Client: The target is head decoration protein: MEPRKMKIVDTKHSVTGPVVTKVGPNKVETKAKIYSCALILTDGTPQPPTLENVMGETERQTVVGQYIVKADEVNEEVAKSEAYKAALNRVYSYGFTVVE
The starting antibody Fv, numbered sequentially along each chain, is: VH: DVQLQESGPSLVKPSQTLSLTCSVTGDSVATGQLSWIRKFPGNRLEYMGYVDYKGITGYNPSLKSRISITRDTSKNQYYLDLNSVTTEDTATYYCANNGLFYWGQGTLVTVSA VL: DIVLTQSPATLSVTPGNSVSLSCRASQSVQEDLHWYQQKSHESPRLLIKFASELMSGIPSRFSGSGSGTDFTLSINSVETEDFGMYFCQQTFSSYLTFGGGTKLEIK

Structure prediction before any mutation:
Amino acid sequence: MEPRKMKIVDTKHSVTGPVVTKVGPNKVETKAKIYSCALILTDGTPQPPTLENVMGETERQTVVGQYIVKADEVNEEVAKSEAYKAALNRVYSYGFTVVE
Amino acid sequence: DVQLQESGPSLVKPSQTLSLTCSVTGDSVATGQLSWIRKFPGNRLEYMGYVDYKGITGYNPSLKSRISITRDTSKNQYYLDLNSVTTEDTATYYCANNGLFYWGQGTLVTVSA
Amino acid sequence: DIVLTQSPATLSVTPGNSVSLSCRASQSVQEDLHWYQQKSHESPRLLIKFASELMSGIPSRFSGSGSGTDFTLSINSVETEDFGMYFCQQTFSSYLTFGGGTKLEIK
């Protein structure tokens, strides 16, 4: 069985909030921002030919990681980095190996 | 097949640095993420941290001031350094690959005067 | 920090009976919850990934369910080889955490 070796071909960051959400074991209401990092991955498999993709596009898979932080405590660079790490942890949990 | 092997001292004195090596052999597994996990007496597991193929690390916040995880890609080796150990750091230490699918056999490290 | 609480801490069972082990997360981890088995003198072994996906080579008497905060590992008709520690583990956050474990032992 071949291992699924994946290349990250794009990284997209986004943020939602501030929103009121419930966090912690007591589900306390708080204002939070949700930082998301989407990793777009390919293993090089060609897409089936169509008129729209005859130019050699490959199959894509998106994996998203999130980092939820109190709105008044946010450091944006840290939050984006944490979301990226969460996305990578999820990629590895799928059993993928990331290649350069 | 992928094989992981922990190595290092079995006894470390308090206040010293615990240093372990994980050697990875088998098919080309030099890419991806390598994690360190420990099991305390009483069977509790603690995730310690990882280093990935870009050298990005993620550390357990309770260890962040004391832990360093590094790699040498030319040797397919990964290193754990845990500074300023106490007897509470006595545990069996494991390395594990991507997503914790494959684990080493573990090495017991005792911290004792 | 995502805390995973496993219950019960110890579960005594006669072989042939079925059991369920609980893992509860302090906040939603979606389906990013995985189960490991560790028998005496062995390294942990991945049983189930993403709450319910049984790993290749794991007997079909094992199953998992749940999402969000509440997760269950079920063993239908426990066999003597199943005794040992069971841990849940999450990969939702930037660092991973394990539950405290459930010891499955012979009654």

Consultant: All structures and binding effects here are computed estimates, and none has been tested experimentally.

Client: The first round combines VH Q33->L, VH N98->W and VL L96->A. What happens?

Consultant: The modelled interaction gets weaker. In the starting design, VH Q33 hydrogen-bonds to the target's N89, VH N98 to its T97, and both lie against its Y92. VL L96 only grazes target N89. Leucine cannot form that side-chain bond and tryptophan needs much more room, but the variant has no reliable pose to confirm either explanation.

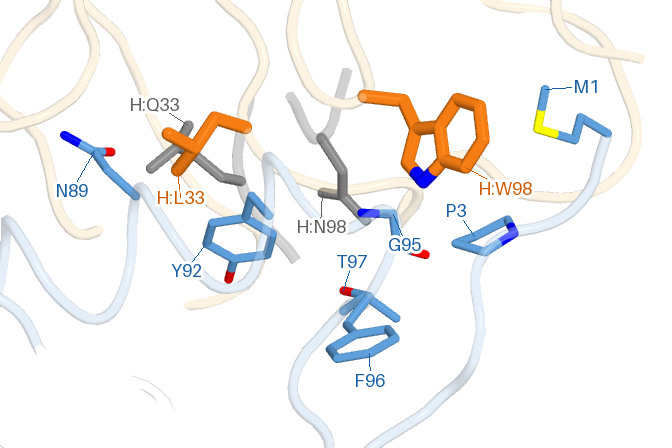
VH N98->W and Q33->L near target N89, Y92 and T97, with old side chains gray, new ones orange and target residues blue. Here and below, any dashes link polar atoms that lie close in one sampled model; the text follows the consensus of the predictions, so the two can differ.

Client: What about VH Q33->K, Y53->H and F101->R?

Consultant: The calculation disfavors them. Besides changing VH Q33, they replace aromatic rings that cover the target: VH Y53 over V98 and E100, and VH F101 over G95. More polar replacements may pack less well there, though the new contacts are uncertain.

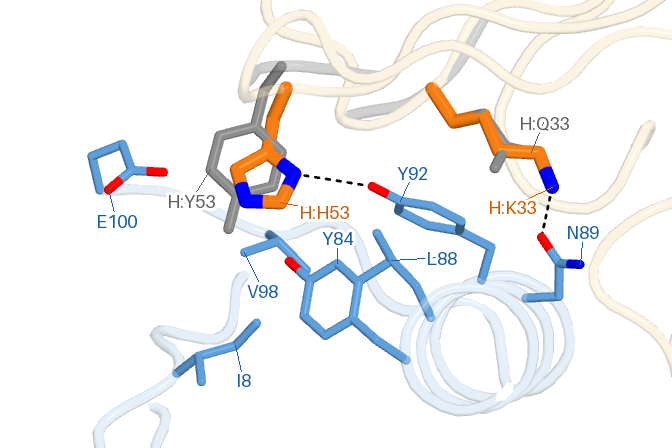
VH Y53->H and Q33->K beside target N89, Y92, V98 and E100.

Client: And VH Y53->S and N98->E with VL S93->L?

Consultant: That is a large predicted loss, with no dependable pose. Serine gives up the ring covering target V98, and glutamate brings a charge beside target Y92. VL S93 bonds to target N89 through its backbone, which leucine could in principle still do. The mutations' separate effects are unknown.

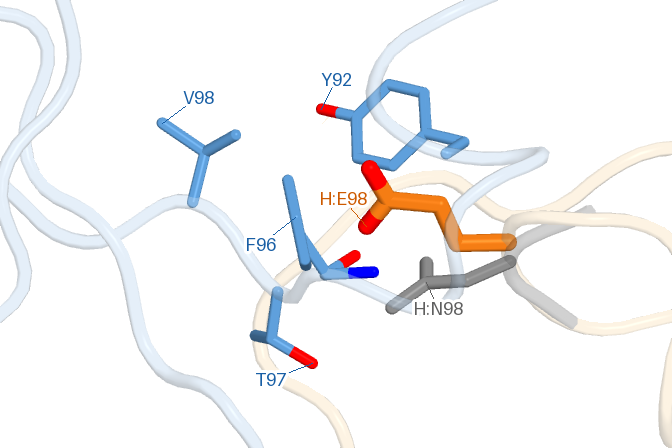
VH N98->E, laid onto the earlier design's pose, near target Y92 and T97.

Client: How does VH Q33->M do alone?

Consultant: It is expected to reduce affinity. Methionine is similar in length to glutamine but lacks the amide that bonds to target N89. That bond may help hold the starting design in place, although the variant's position is too uncertain to tell.

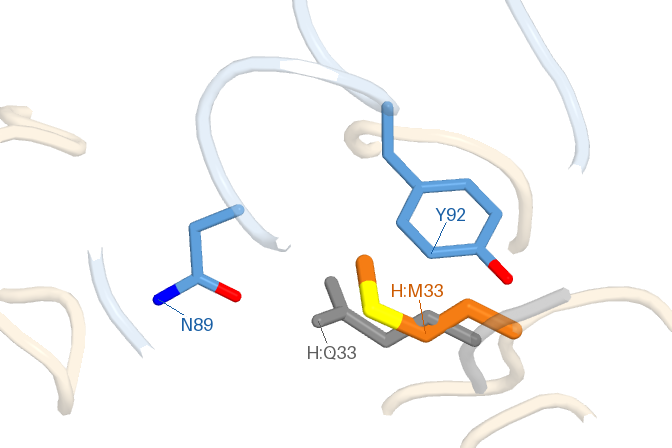
VH Q33->M next to target N89 and Y92.

Client: Next come VH T31->S, VH F101->D and VL Q30->S.

Consultant: This is expected to be a much weaker binder, and it settles into no clear pose. VH T31 only skims the target's T97 to V99 strand. The other mutations seem more disruptive: aspartate replaces the ring over target G95 with a charge, and serine may be too short to keep the hydrogen bond from VL Q30 to target R90.

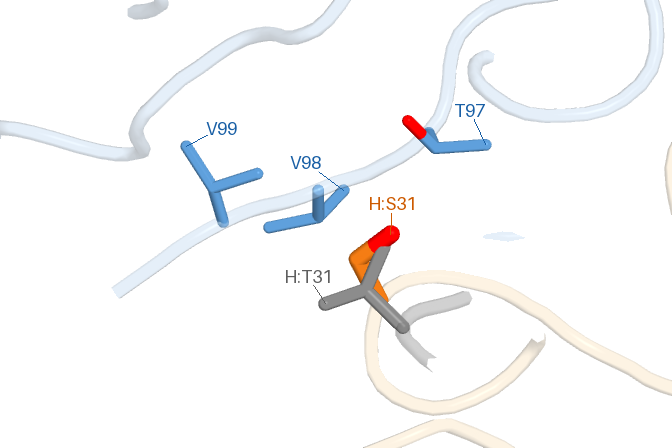
VH T31->S alongside target T97, V98 and V99.

Client: Suppose we take VH T31->R, VH I56->R and VL T91->I.

Consultant: The modelled interaction gets far weaker. VH I56 originally rests against target Y84 and K85, where arginine might be repelled by the lysine. Isoleucine removes the VL T91 hydroxyl that bonds to target S93. Without a trustworthy pose, these explanations and the role of VH R31 stay open.

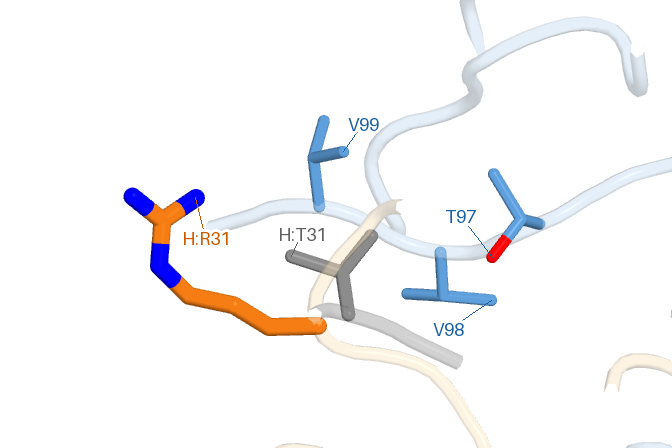
VH T31->R by target T97, V98 and V99.

Client: What of VH N98->S with VL F92->T and L96->G?

Consultant: A predicted loss. All three shrink side chains. VH N98 contacts target Y92 and T97, while VL F92 brushes target Q66 and A86, and VL L96 brushes target N89. Smaller residues might leave gaps or loosen the CDR3 loops, but the model cannot place this variant with confidence.

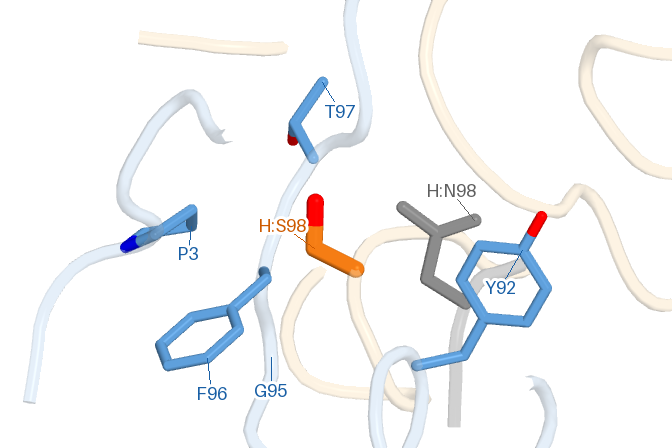
VH N98->S near target Y92, G95 and T97.

Client: And VH T31->E by itself?

Consultant: Predicted binding is about the same. The longer glutamate rests against target V99, which threonine hardly reaches, but that brings no clear benefit. The starting design remains the best design so far.

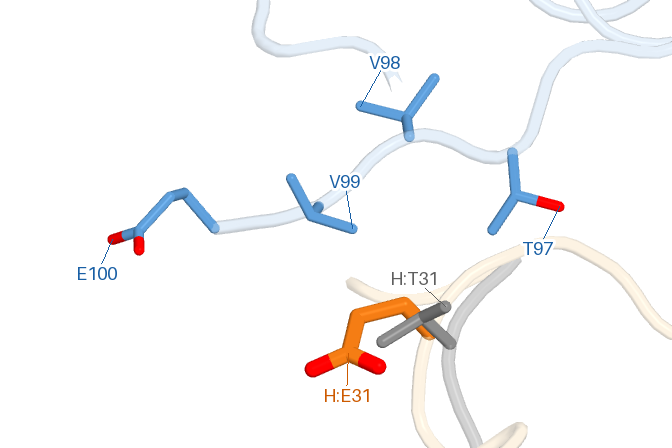
VH T31->E beside target T97, V98, V99 and E100.

Client: What if VH T31->E comes with VH D52->M and VL Q30->E?

Consultant: That is a large predicted gain, and all three are carried forward in the best design so far. VH E31 now forms a salt bridge with target K5 and lies against target V98 and V99, while its backbone bonds to target Y92 and V98. VH D52 scarcely meets target L88 and Y92, whereas methionine packs against both and against K85, plausibly a better match for this largely nonpolar patch. VL E30 turns the hydrogen bond with target R90 into a salt bridge.

Elsewhere, VH D1 bonds to the backbone of target M1, VH Y50 meets target N89, and VH Y53 bonds to target Y84, while VH N98 loses its bond to target T97. Since VH T31->E alone is neutral, the gain appears to need at least one of its partners.

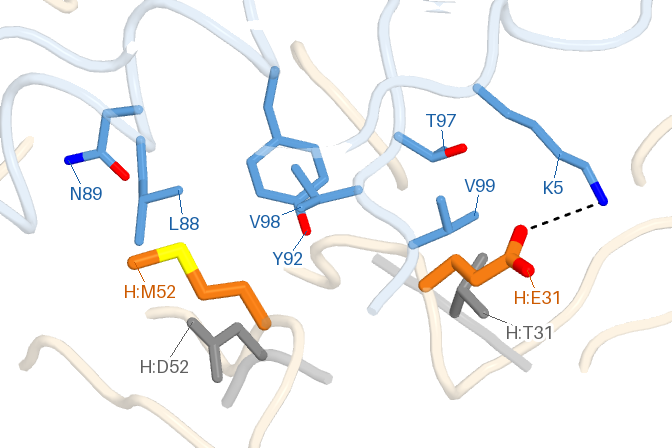
VH T31->E and D52->M among target K5, L88, Y92, V98 and V99.

Client: From there, how do VH Y50->I, VH Y53->K and VL K49->E fare?

Consultant: They are strongly disfavored by the calculation, and no convincing pose emerges. VH Y50 loses the ring that meets target N89, and VH Y53 the ring now spanning target I8, L88, V98 and E100. Glutamate also cannot donate the hydrogen bond that framework residue VL K49 gives to the backbone of target S93. Any of these could contribute.

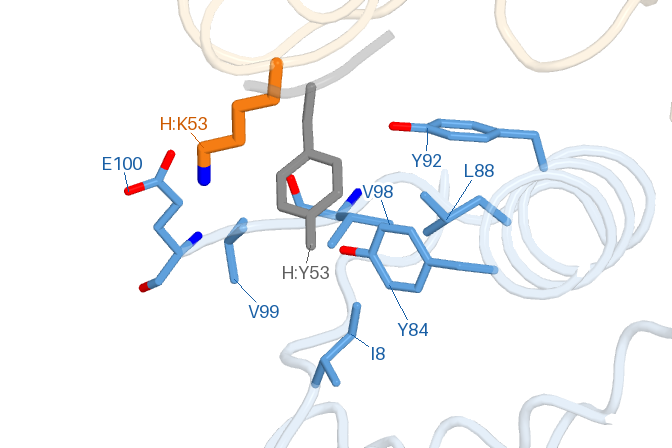
VH Y53->K, laid onto the earlier design's pose, near target I8, Y84, L88, V98 and E100.

Client: What does VH Q33->M do in this background?

Consultant: It leaves the modelled interaction essentially unchanged, so it is not kept. Methionine still lies against target Y92 but loses the bond to target N89. The contacts of VH D1 with target M1 and VH M52 with target K85 also go. The same mutation hurts the starting design, so the added contacts may make the glutamine's bond dispensable.

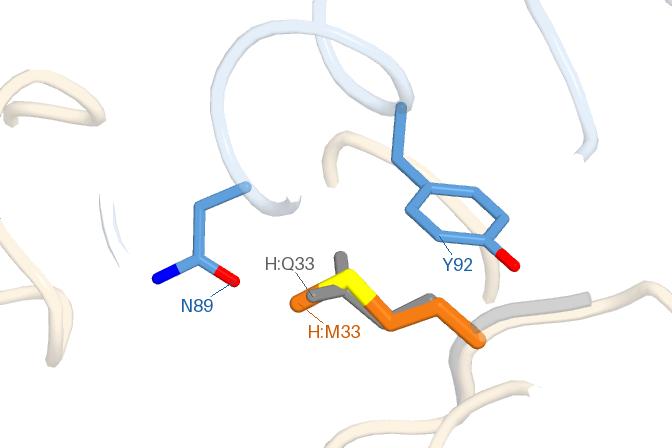
VH Q33->M by target N89 and Y92.

Client: Consider VH Y53->R, VH G99->A and VL F50->W.

Consultant: These are expected to reduce affinity sharply. VH R53 keeps contact with target Y84, L88 and V98 and forms a salt bridge with E100, but no longer reaches I8. VH A99 presses on target S93, which glycine hardly touches, and VL W50 covers target S93 and Y94 as phenylalanine does. VH D1 again loses target M1, and VH M52 loses target K85. These changes do not readily explain so large a drop, but a new salt bridge evidently guarantees nothing.

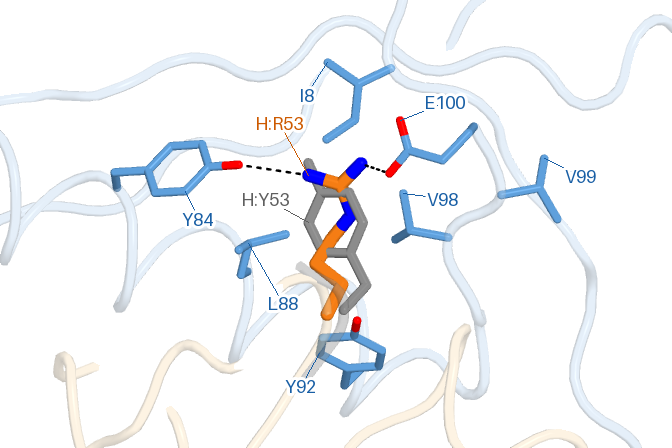
VH Y53->R among target I8, Y84, L88, V98 and E100.

Client: What about VH L34->S?

Consultant: The calculation favors it, and it joins the best design so far. Neither leucine nor serine at this CDR-H1 position touches the target steadily. The design even loses the hydrogen bonds from VH D1 to target M1 and VH Y53 to target Y84, along with VH N98's packing on target Y92. The contacts do not explain the gain; an indirect effect on loop shape is one possibility.

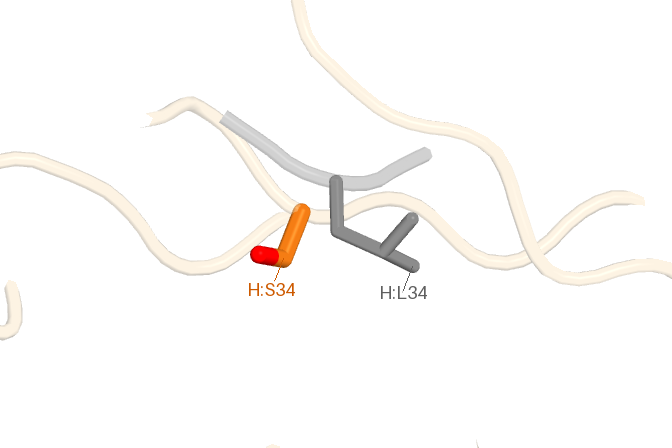
VH L34->S, with no target residue close enough to be drawn.

Client: And VL D32->T on top of that?

Consultant: There is no clear predicted change, and the aspartate stays. Threonine trades the salt bridge with target R90 for simple packing. VL E30 also pairs with that arginine, so one acidic partner may be enough.

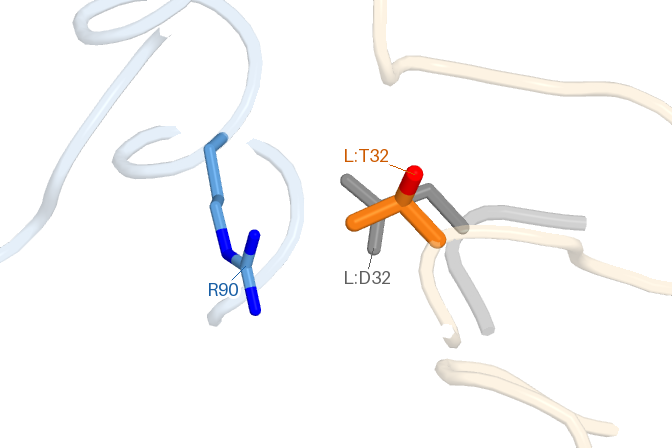
VL D32->T next to target R90.

Client: How about VH E31->N, Q33->K and G99->A?

Consultant: Expected affinity holds about level, so none is adopted. VH N31 loses the salt bridge to target K5 but keeps the backbone bond to target V98 and the packing on V98 and V99, and its backbone also bonds to target Y92. VH K33 bonds to target N89 and lies against Y92, as glutamine does. VH A99 adds contact with target S93. The K5 bridge looks replaceable, unless the other mutations compensate for it.

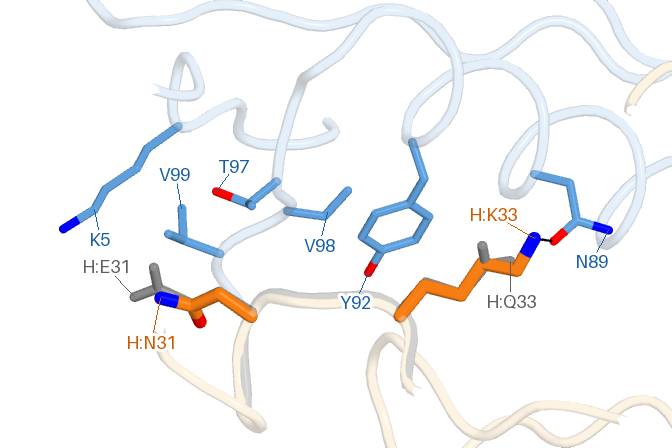
VH E31->N and Q33->K near target K5, N89, Y92, V98 and V99.

Client: And VH Y53->N with VL E30->D and L96->F?

Consultant: The modelled interaction gets weaker. VH N53 hydrogen-bonds to target E100 but gives up tyrosine's packing on target I8, L88 and V98 and its backbone bond to target Y92. VL D30 keeps the salt bridge to target R90. VL F96 makes fuller contact with target N89, and VH Y50 gains a bond to it. However, VH K54 loses target E100 and VL T91 its bond to target S93. The missing ring is a plausible cause, though it is not isolated.

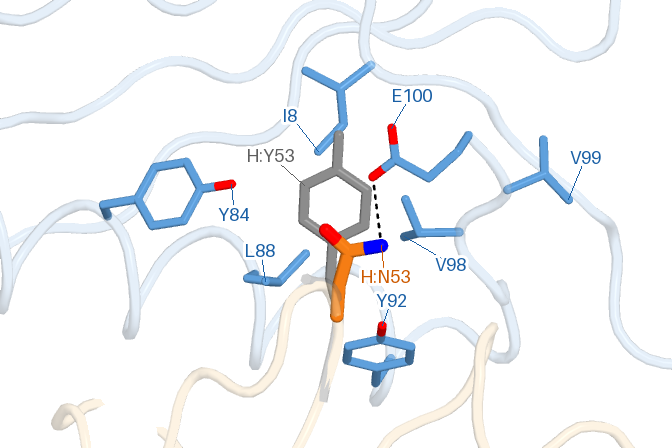
VH Y53->N among target I8, L88, Y92, V98 and E100.

Client: Which design comes out best overall?

Consultant: The one with VH T31->E, L34->S and D52->M and VL Q30->E. It has a confidently modelled interface and is expected to be a much stronger binder than the start.

Its sequence is: VH: DVQLQESGPSLVKPSQTLSLTCSVTGDSVAEGQSSWIRKFPGNRLEYMGYVMYKGITGYNPSLKSRISITRDTSKNQYYLDLNSVTTEDTATYYCANNGLFYWGQGTLVTVSA VL: DIVLTQSPATLSVTPGNSVSLSCRASQSVEEDLHWYQQKSHESPRLLIKFASELMSGIPSRFSGSGSGTDFTLSINSVETEDFGMYFCQQTFSSYLTFGGGTKLEIK

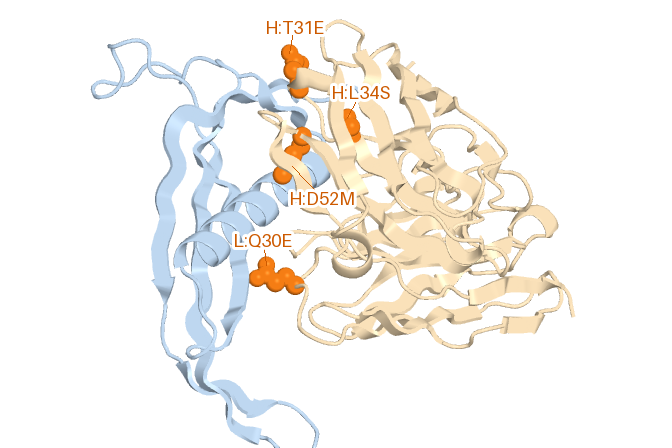
The whole final complex, with the target pale blue, the binder pale orange and side chains that differ from the start as orange spheres.

Client: So what does this target want from a binder?

Consultant: The predictions favor covering the target's helical residues from E82 to Y94 and the strand that follows. Nonpolar and aromatic side chains do much of this: VH M52 on target L88 and Y92, VH Y53 on target I8, L88 and V98, VH I56 on target Y84 and K85, VH F101 on target G95, and VL F50 on target S93 and Y94.

Around them, the favored design places acids at VL 30 and 32 facing target R90, although VL 32 tolerates threonine. VH 31 takes glutamate, or asparagine in combination, lying along target V98 and V99 with a backbone bond. VH Q33 and the backbones of VL S93 and S94 bond to target N89, and the VL T91 hydroxyl to target S93. Away from the contacts, serine is favored over leucine at VH 34.

The predictions argue against replacing VH Y53 or putting charges at VH 56 and 101, with the caution that those changes only appear alongside other mutations. They also discourage trading broad packing for a single polar bond, and assuming that a mutation behaves the same in every background.